# Tuning a nanobody against Ribonuclease 3

The target is Ribonuclease 3 from Alphaproteobacteria.

Target sequence: MTFSALTKAEIGKLEQLLNHRFGDHQLLLRALTHASAVPKGPSYERLEFVGDRVLGLVLAEFFYQSCQSDDEGALSTRLHAAARQPTLAQVAQQLDIAPLVRVQTGIKAATNDSVMSDVMESLLAALYLDGGLEKVQQFVVAHWPLHIGAISQTEKDAKSRLQELAMKRGLALPRYRLISRSGADHEPVMVYGVEVEGFTEQQATGTSRKQAQQMAAAQLIDVMTVTGAGTSYDSARERNGSE

Starting nanobody, numbered sequentially rather than by an antibody scheme: QVQLVESGGGSVQAGGSLRLSCAASGNISGVLVFGWFRQAPGKEREGVAALVTVFSITYYADSVKGRFTVSLDNAKNTVYLQMNSLKPEDTALYYCAAAKELLGLGPLSPELYDYWGQGTQVTVSA

Predicted structure:
């Protein structure tokens, strides 16, 4: 099987997503090309190497500026959470990158978190090399789940707990959606849902987005843990990244 | 709690300019992003412009790029929306919003924001 060049429509989509007009479209193609598609040609691995470091730099500076009372250990914890494979794969999924990835026929890029994470890093590298650091900063700030709340507090809110639970089980990050909004603007009644792969969506009502989402997250945590399932926890999860 | 008060709305002829202001007060330490939103009659509230305080990065809806500029005056805790080359399609109630977290929702998504002003009307006549 041969891989194909990027079409004009595909380039347009990528340039809109990345908010940058590329001077080197072959750089974009390489960032999207898995080794299986090019047995002897360039694929995304060297770009991934660069992208990992560029992401790390952008995240480090972001947390340094936004979490000024954190010590180095806390900053490292935040960076690690934002740069881990599940986070990268979720960002790639939200941006619908999978159809653009060049893989050998029979390989399912959309269901492979490692491939999607690698591609996300290689795209950041392409953006950095063609567009500069400020373009990467803009992209990461727009699309990453960047948490600046307390990490070492004795009690974490339900949204943070749900995210951690999903990551520990190797599941995609929770997805929230507005189901309904009623009442006056100063007294809203909001219903939010939250879903995690493999579990029934939970819904909750609140007087703000955050309250409704926290309540929905708490309910989903209960559903995910109700069975007394110490056997559903995988404490030996292996990391794939170089972070 | 963060309080947001918009001002500077009004009526203007097409091609004209307006500057909206949003004064932020209360517990504003830790605000990461300010957004401007608008709601025209019969339409959903939509994101217009946003400013993230880290890196001072700005975002704009395609419909306003090159015409609108968002800025922040840290000394006055005031966010501005400079609107140039106004069109009748810009007629709407304009809202200022703020958030203390970036949740991967995008800066122009109303879902990101927890604090909202009451809005100021902008009317652009043909």
């Amino acid at each position: 099987m041969t891989f194909s060049a990027l079409t004009k429509a595909e380039i347009g989509k990528l340039e809109q997503l990345l908010n940058h007009r590329f001077g080197d479209h072959q750089l974009l193609l390489r960032a999207l090309t898995h080794a299986s598609a090019v047995p002897k040609g360039p694929s995304y691995e060297r770009l991934e190497f660069v992208g990992d470091r560029v992401l790390g730099l952008v995240l480090a500076e972001f947390f340094y500026q936004s979490c000024q009372s954190d010590d180095e250990g806390a900053l490292s914890t935040r960076l690690h959470a934002a740069a881990r494979q599940p986070t990268l794969a979720q960002v790639a999924q939200q941006l619908d990158i999978a159809p653009l990835v060049r893989v050998q026929t029979g390989i399912k890029a959309a269901t492979n978190d490692s491939v999607m994470s690698d591609v996300m890093e290689s795209l950041l590298a392409a953006l950095y090399l063609d567009g500069g650091l400020e373009k990467v900063q803009q992209f990461v700030v727009a699309h990453w789940p960047l948490h600046i709340g307390a990490i070492s507090q004795t009690e974490k809110d339900a949204k943070s707990r749900l995210q951690e639970l999903a990551m520990k089980r190797g599941l995609a990050l929770p997805r929230y959606r507005l189901i309904s909004r009623s009442g006056a603007d100063h007294e809203p009644v909001m219903v939010y849902g939250v879903e995690v792969e493999g579990f029934t969506e939970q819904q909750a009502t609140g007087t703000s987005r955050k309250q409704a989402q926290q309540m929905a997250a708490a309910q989903l945590i209960d559903v995910m843990t109700v069975t007394g399932a110490g056997t559903s926890y995988d404490s030996a999860r292996e990391r794939n990244g170089s972070e | 709690q963060v309080q947001l008060v918009e001002s500077g709305g009004g009526s203007v002829q097409a091609g004209g300019s307006l500057r909206l202001s949003c004064a932020a007060s209360g517990n504003i330490s830790g605000v990461l992003v300010f957004g401007w939103f608008r709601q025209a009659p019969g339409k959903e509230r939509e994101g217009v412009a946003a400013l993230v305080t880290v890196f001072s990065i700005t975002y704009y809806a395609d419909s306003v790029k090159g015409r609108f500029t968002v800025s922040l005056d840290n000394a006055k805790n005031t966010v501005y929306l400079q609107m140039n080359s106004l069109k009748p399609e810009d007629t709407a109630l304009y809202y200022c919003a703020a958030a203390k977290e970036l949740l991967g929702l995008g800066p122009l998504s109303p879902e990101l924001y927890d604090y909202w002003g009451q809005g100021t009307q902008v009317t652009v006549s043909a």

Every binding outcome here is computed from the interface of a predicted structure, and nothing is measured.

## Tyr59 in CDR2

The first variant carries Tyr59→Arg, and the verdict is a severely impaired binder in prediction. The nanobody's Tyr59 rests against target Gln138 and Ala142 and hydrogen-bonds to the backbone of both. Arginine only grazes Gln138. The pose shifts, costing binder Thr58 its backbone hydrogen bond to target Gln138 and binder Asp114 its salt bridge to target Arg209. A flexible, charged chain seems a poor substitute for a ring that both packs and positions a hydroxyl. The starting design remains the current lead.

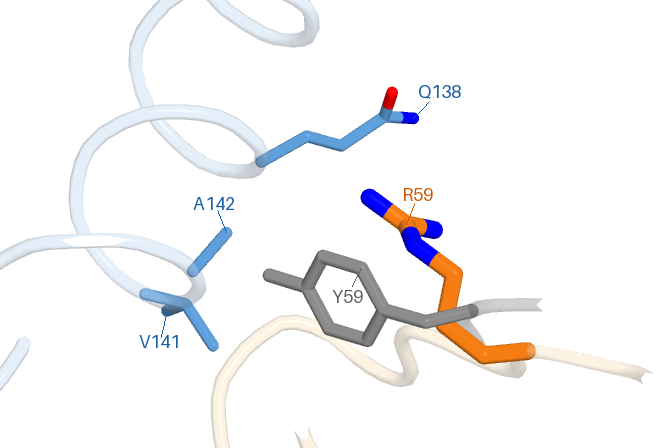
Tyr59→Arg, with the old side chain in gray, the new one in orange, and target Gln138, Val141 and Ala142 in blue. Dashes in these pictures mark polar contacts in a single prediction; the description keeps to bonds found in a majority of the models.

## Along CDR3

The variant combining Leu103→Asp and Leu112→Gly is predicted to bind worse than the current lead. Binder Leu103 only brushes the target, whereas Asp103 forms salt bridges with target Lys159 and Arg209. The backbone hydrogen bond from position 112 moves from target Arg209 to Lys210, and binder Leu102 loses its packing against target Phe62. The new charge pairs may not repay the lost packing, though the two mutations cannot be judged separately.

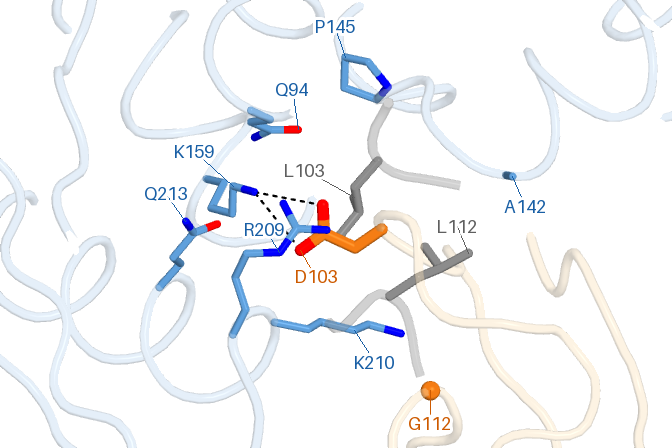
Leu103→Asp and Leu112→Gly, with target residues including Lys159, Arg209 and Lys210.

Swap in Gly104→Leu and the nanobody's modelled binding weakens. Binder Gly104 makes a backbone-to-backbone hydrogen bond with target Trp144. Leucine instead leans on target Gln90, Val91 and Pro145, while the pose moves and the salt bridge from binder Asp114 breaks. Glycine probably lets the backbones approach closely enough to pair.

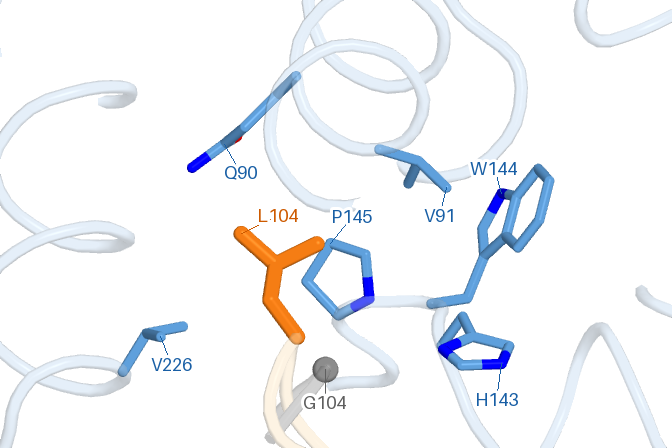
Gly104→Leu, with target residues including Gln90, Val91, Trp144 and Pro145.

## CDR2 at the target helix, and CDR3 positions 102 and 114

For Ile57→Leu, the computed verdict is an improved binder. Both side chains sit against Gln137, Gln138 and Val141 on a target helix, so the contacts do not explain the gain, although leucine's different branching may fit better. The improvement comes despite the loss of the salt bridge between binder Asp114 and target Arg209. This variant becomes the current lead.

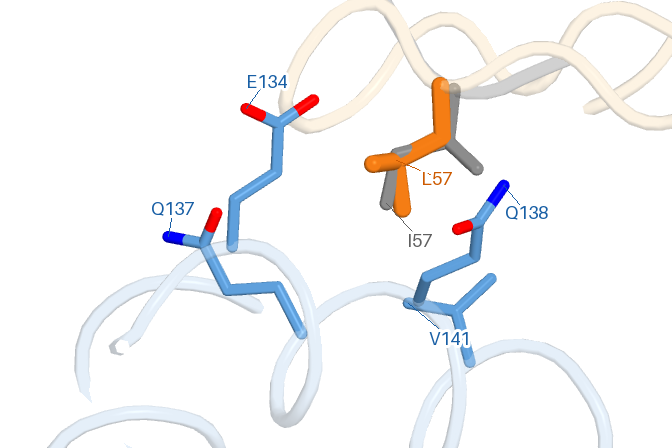
Ile57→Leu beside target Glu134, Gln137, Gln138 and Val141.

The Asp114→Gly variant is expected to bind about as well as the current lead. Binder Asp114 has no stable target contact at this stage, and glycine makes none either, which suggests that the charge is dispensable here. The lead keeps Asp114.

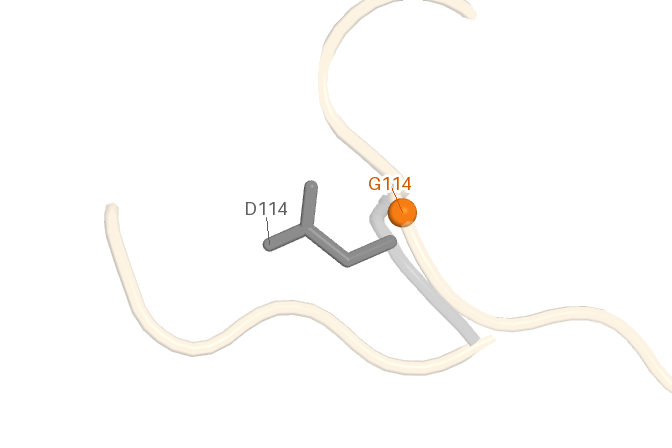
Asp114→Gly, with no target residue near enough to draw.

Introduce Thr58→Leu and predicted binding stays much the same. Binder position 58 hydrogen-bonds to target Gln138 through its backbone, which leucine can do too. A new hydrogen bond from binder Lys65 to target Asn19 brings no evident benefit, and the mutation is not kept.

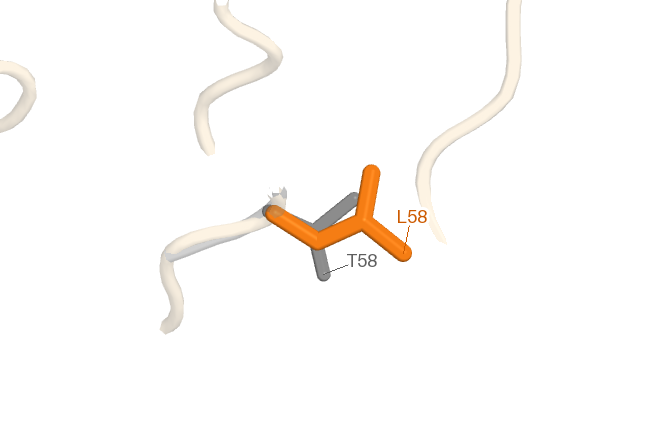
Thr58→Leu, with the old binder overlaid on the new pose.

Next come Leu57→Met and Tyr59→Arg together, and the prediction is a greatly impaired binder. Methionine retains leucine's partners on the target helix. Arg59 lies against target Gln138 but lacks tyrosine's hydrogen bond and its packing with target Ala142. Binder Thr58 and Gly106 also lose their backbone hydrogen bonds to the target. Since Tyr59→Arg alone is very damaging in the starting design, it is the likelier cause, though methionine may contribute.

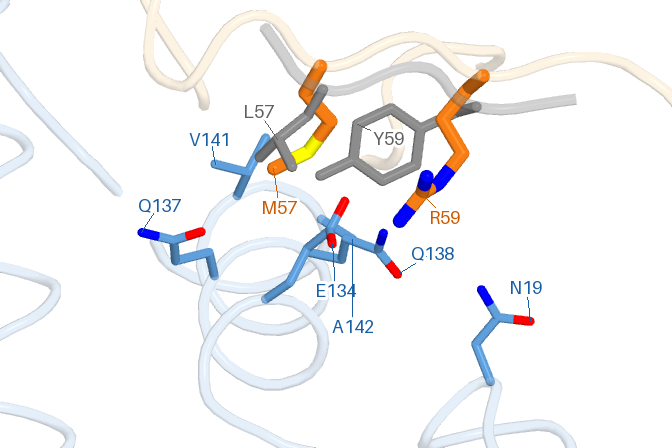
Leu57→Met and Tyr59→Arg, with target residues including Gln137, Gln138, Val141 and Ala142.

The Leu102→Phe variant binds the target worse in the model. Binder Leu102 nestles against target Phe62 and Leu146 and pairs with the backbone of Leu146. Phenylalanine touches target Val141 and Leu146 but gives up Phe62 and the backbone pairing. The backbone bonds from binder Gly104 to target Trp144 and from binder Gly106 to target Ala142 also disappear, as though the larger ring pries the loop away.

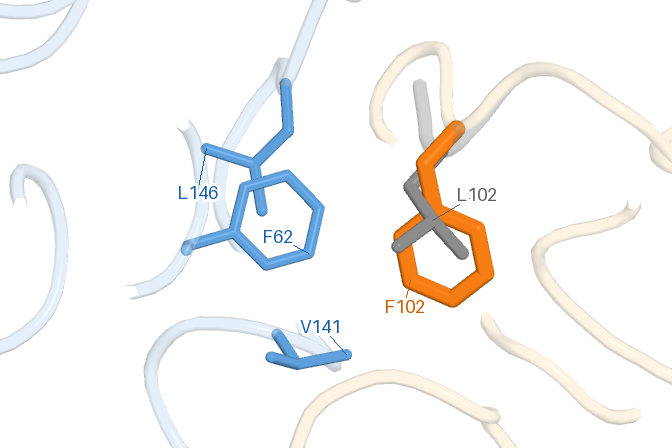
Leu102→Phe beside target Phe62, Val141 and Leu146.

With Leu57→Gln, the nanobody ends up a far weaker predicted binder. Leucine covers target Gln137, Gln138 and Val141, while glutamine keeps only Gln138. The two side chains are similar in size, so the likely problem is a polar amide where Val141 favors a nonpolar partner.

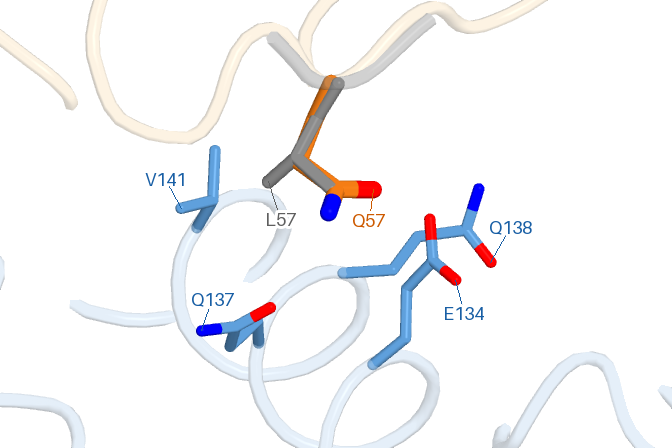
Leu57→Gln beside target Glu134, Gln137, Gln138 and Val141.

The verdict on Thr58→Arg is a roughly equivalent binder, as computed. The pose changes, but the backbone hydrogen bond to target Gln138 survives. Threonine, leucine and arginine all serve similarly, as one might expect where the main chain makes the contact. The current lead still carries only Ile57→Leu.

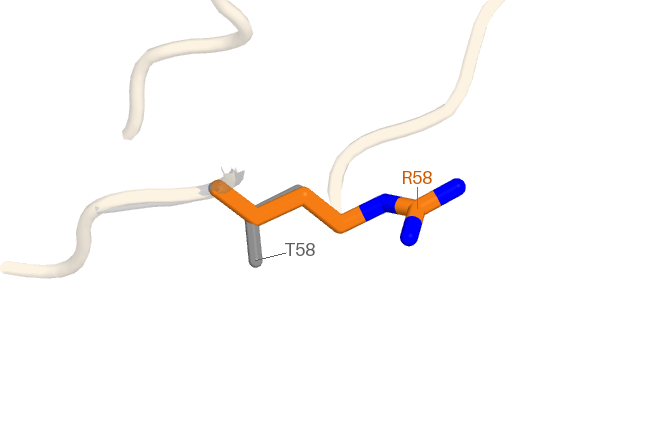
Thr58→Arg, with the old binder superposed on the new pose.

## Across the three CDR loops

The variant with Leu32→Trp and Leu105→Ile is predicted to bind better. In CDR1, Leu32 contacts target Phe62 and Ile148, whereas tryptophan spreads across target Phe62, Ser66 and Leu146. Binder position 105 only skims target Ala142 before and after. Binder Glu101 and Leu103 also settle against target His147. The broad indole ring plausibly suits this largely nonpolar patch, but neither mutation is tested alone, so the gain belongs to the pair. Both join the current lead.

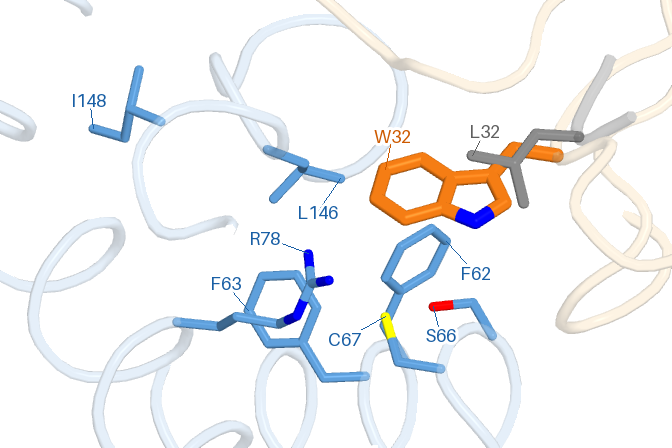
Leu32→Trp, with target residues including Phe62, Ser66, Leu146 and Ile148.

Put Leu102→Phe into this new lead and its expected binding becomes much weaker. The ring reaches target Phe62, Ser66, Cys67, Leu146 and His147, but leucine's backbone bond to Leu146 is again lost. The pose shifts, binder Trp32 lets go of target Ser66 and Leu146, and binder Glu101 leaves target His147. The two aromatic side chains may be competing for one patch. A residue can gain contacts while the interface as a whole suffers.

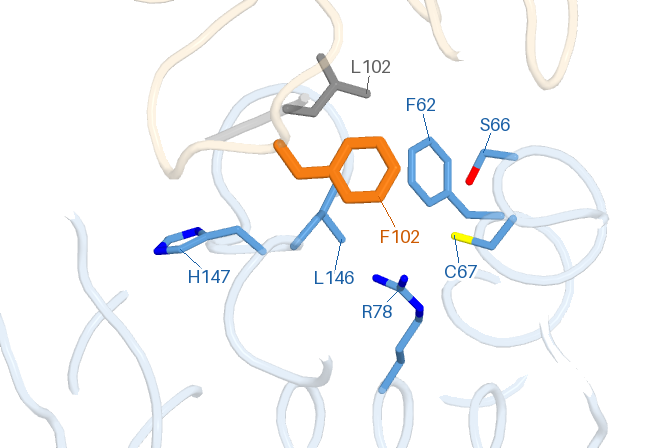
Leu102→Phe, with the old binder overlaid on the new pose and target residues including Phe62, Ser66, Leu146 and His147.

For Leu103→Tyr, the modelled result is an impaired binder. Both side chains lie against target His147, so the contacts offer no explanation for the decline. The current lead keeps Leu103.

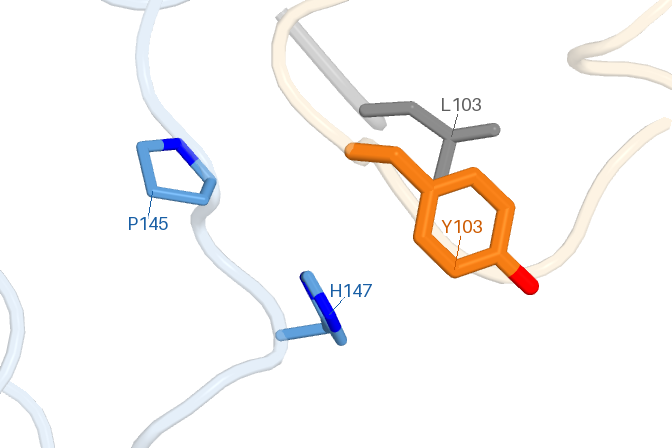
Leu103→Tyr beside target Pro145 and His147.

The Leu57→Arg variant is predicted to bind far worse. No reliable placement on the target emerges, so there are no new contacts to compare with leucine's hold on target Gln137, Gln138 and Val141. Taken with the glutamine result, this suggests that the site disfavors polar or charged side chains.

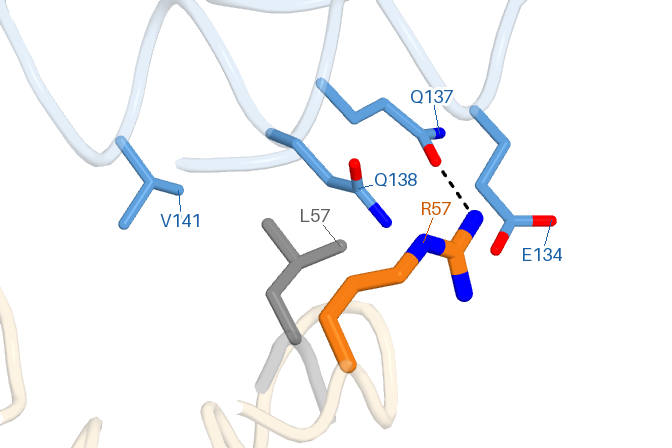
Leu57→Arg, drawn with target Glu134, Gln137, Gln138 and Val141.

Swap in Leu112→Gln and the nanobody ends up a stronger binder in prediction. Neither side chain holds a lasting contact with the target, but the backbone of binder Gly104 gains a hydrogen bond to target Gln94. The effect may be indirect, through the way CDR3 sits, since local contacts do not account for it. This variant becomes the current lead.

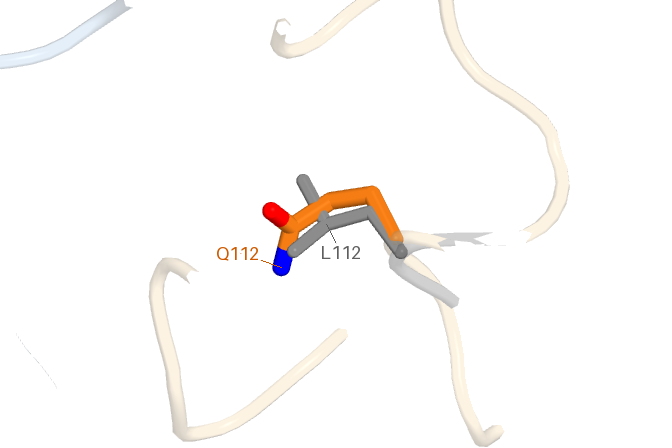
Leu112→Gln, with the old binder superposed on the new pose.

## The whole interface

The best design overall carries Leu32→Trp, Ile57→Leu, Leu105→Ile and Leu112→Gln. It is predicted to bind far better than the starting nanobody, and its interface is modelled with confidence.

Final sequence: QVQLVESGGGSVQAGGSLRLSCAASGNISGVWVFGWFRQAPGKEREGVAALVTVFSLTYYADSVKGRFTVSLDNAKNTVYLQMNSLKPEDTALYYCAAAKELLGIGPLSPEQYDYWGQGTQVTVSA

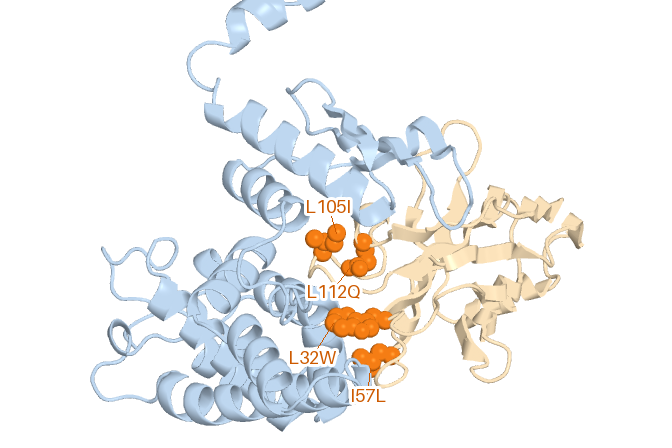
The final complex, with the target in pale blue, the binder in pale orange, and side chains that differ from the start as orange spheres.

The predictions favor a binder that combines well-fitted nonpolar packing with backbone hydrogen bonds. In CDR2, they favor leucine at position 57 against target Gln137, Gln138 and Val141, and tyrosine at 59 against target Gln138 and Ala142. Binder Val52, Val54 and Phe55 add packing around target Phe62 and Val141, though alternatives there are untested. Binder position 58 tolerates varied side chains.

In CDR3, the predictions favor leucines at 102 and 103 and glycine at 104. Binder Leu102, Gly104 and Gly106 pair with the target backbone from Ala142 to His147. Binder Trp32, against target Phe62, Ser66 and Leu146, is favored together with binder Ile105, and glutamine is preferred to leucine at 112.

The binder changes to avoid, by these predictions, are glutamine or arginine at 57, arginine at 59, phenylalanine at 102, tyrosine at 103 and leucine at 104. Salt bridges appear less valuable on this target than preserving the packing and backbone pairing.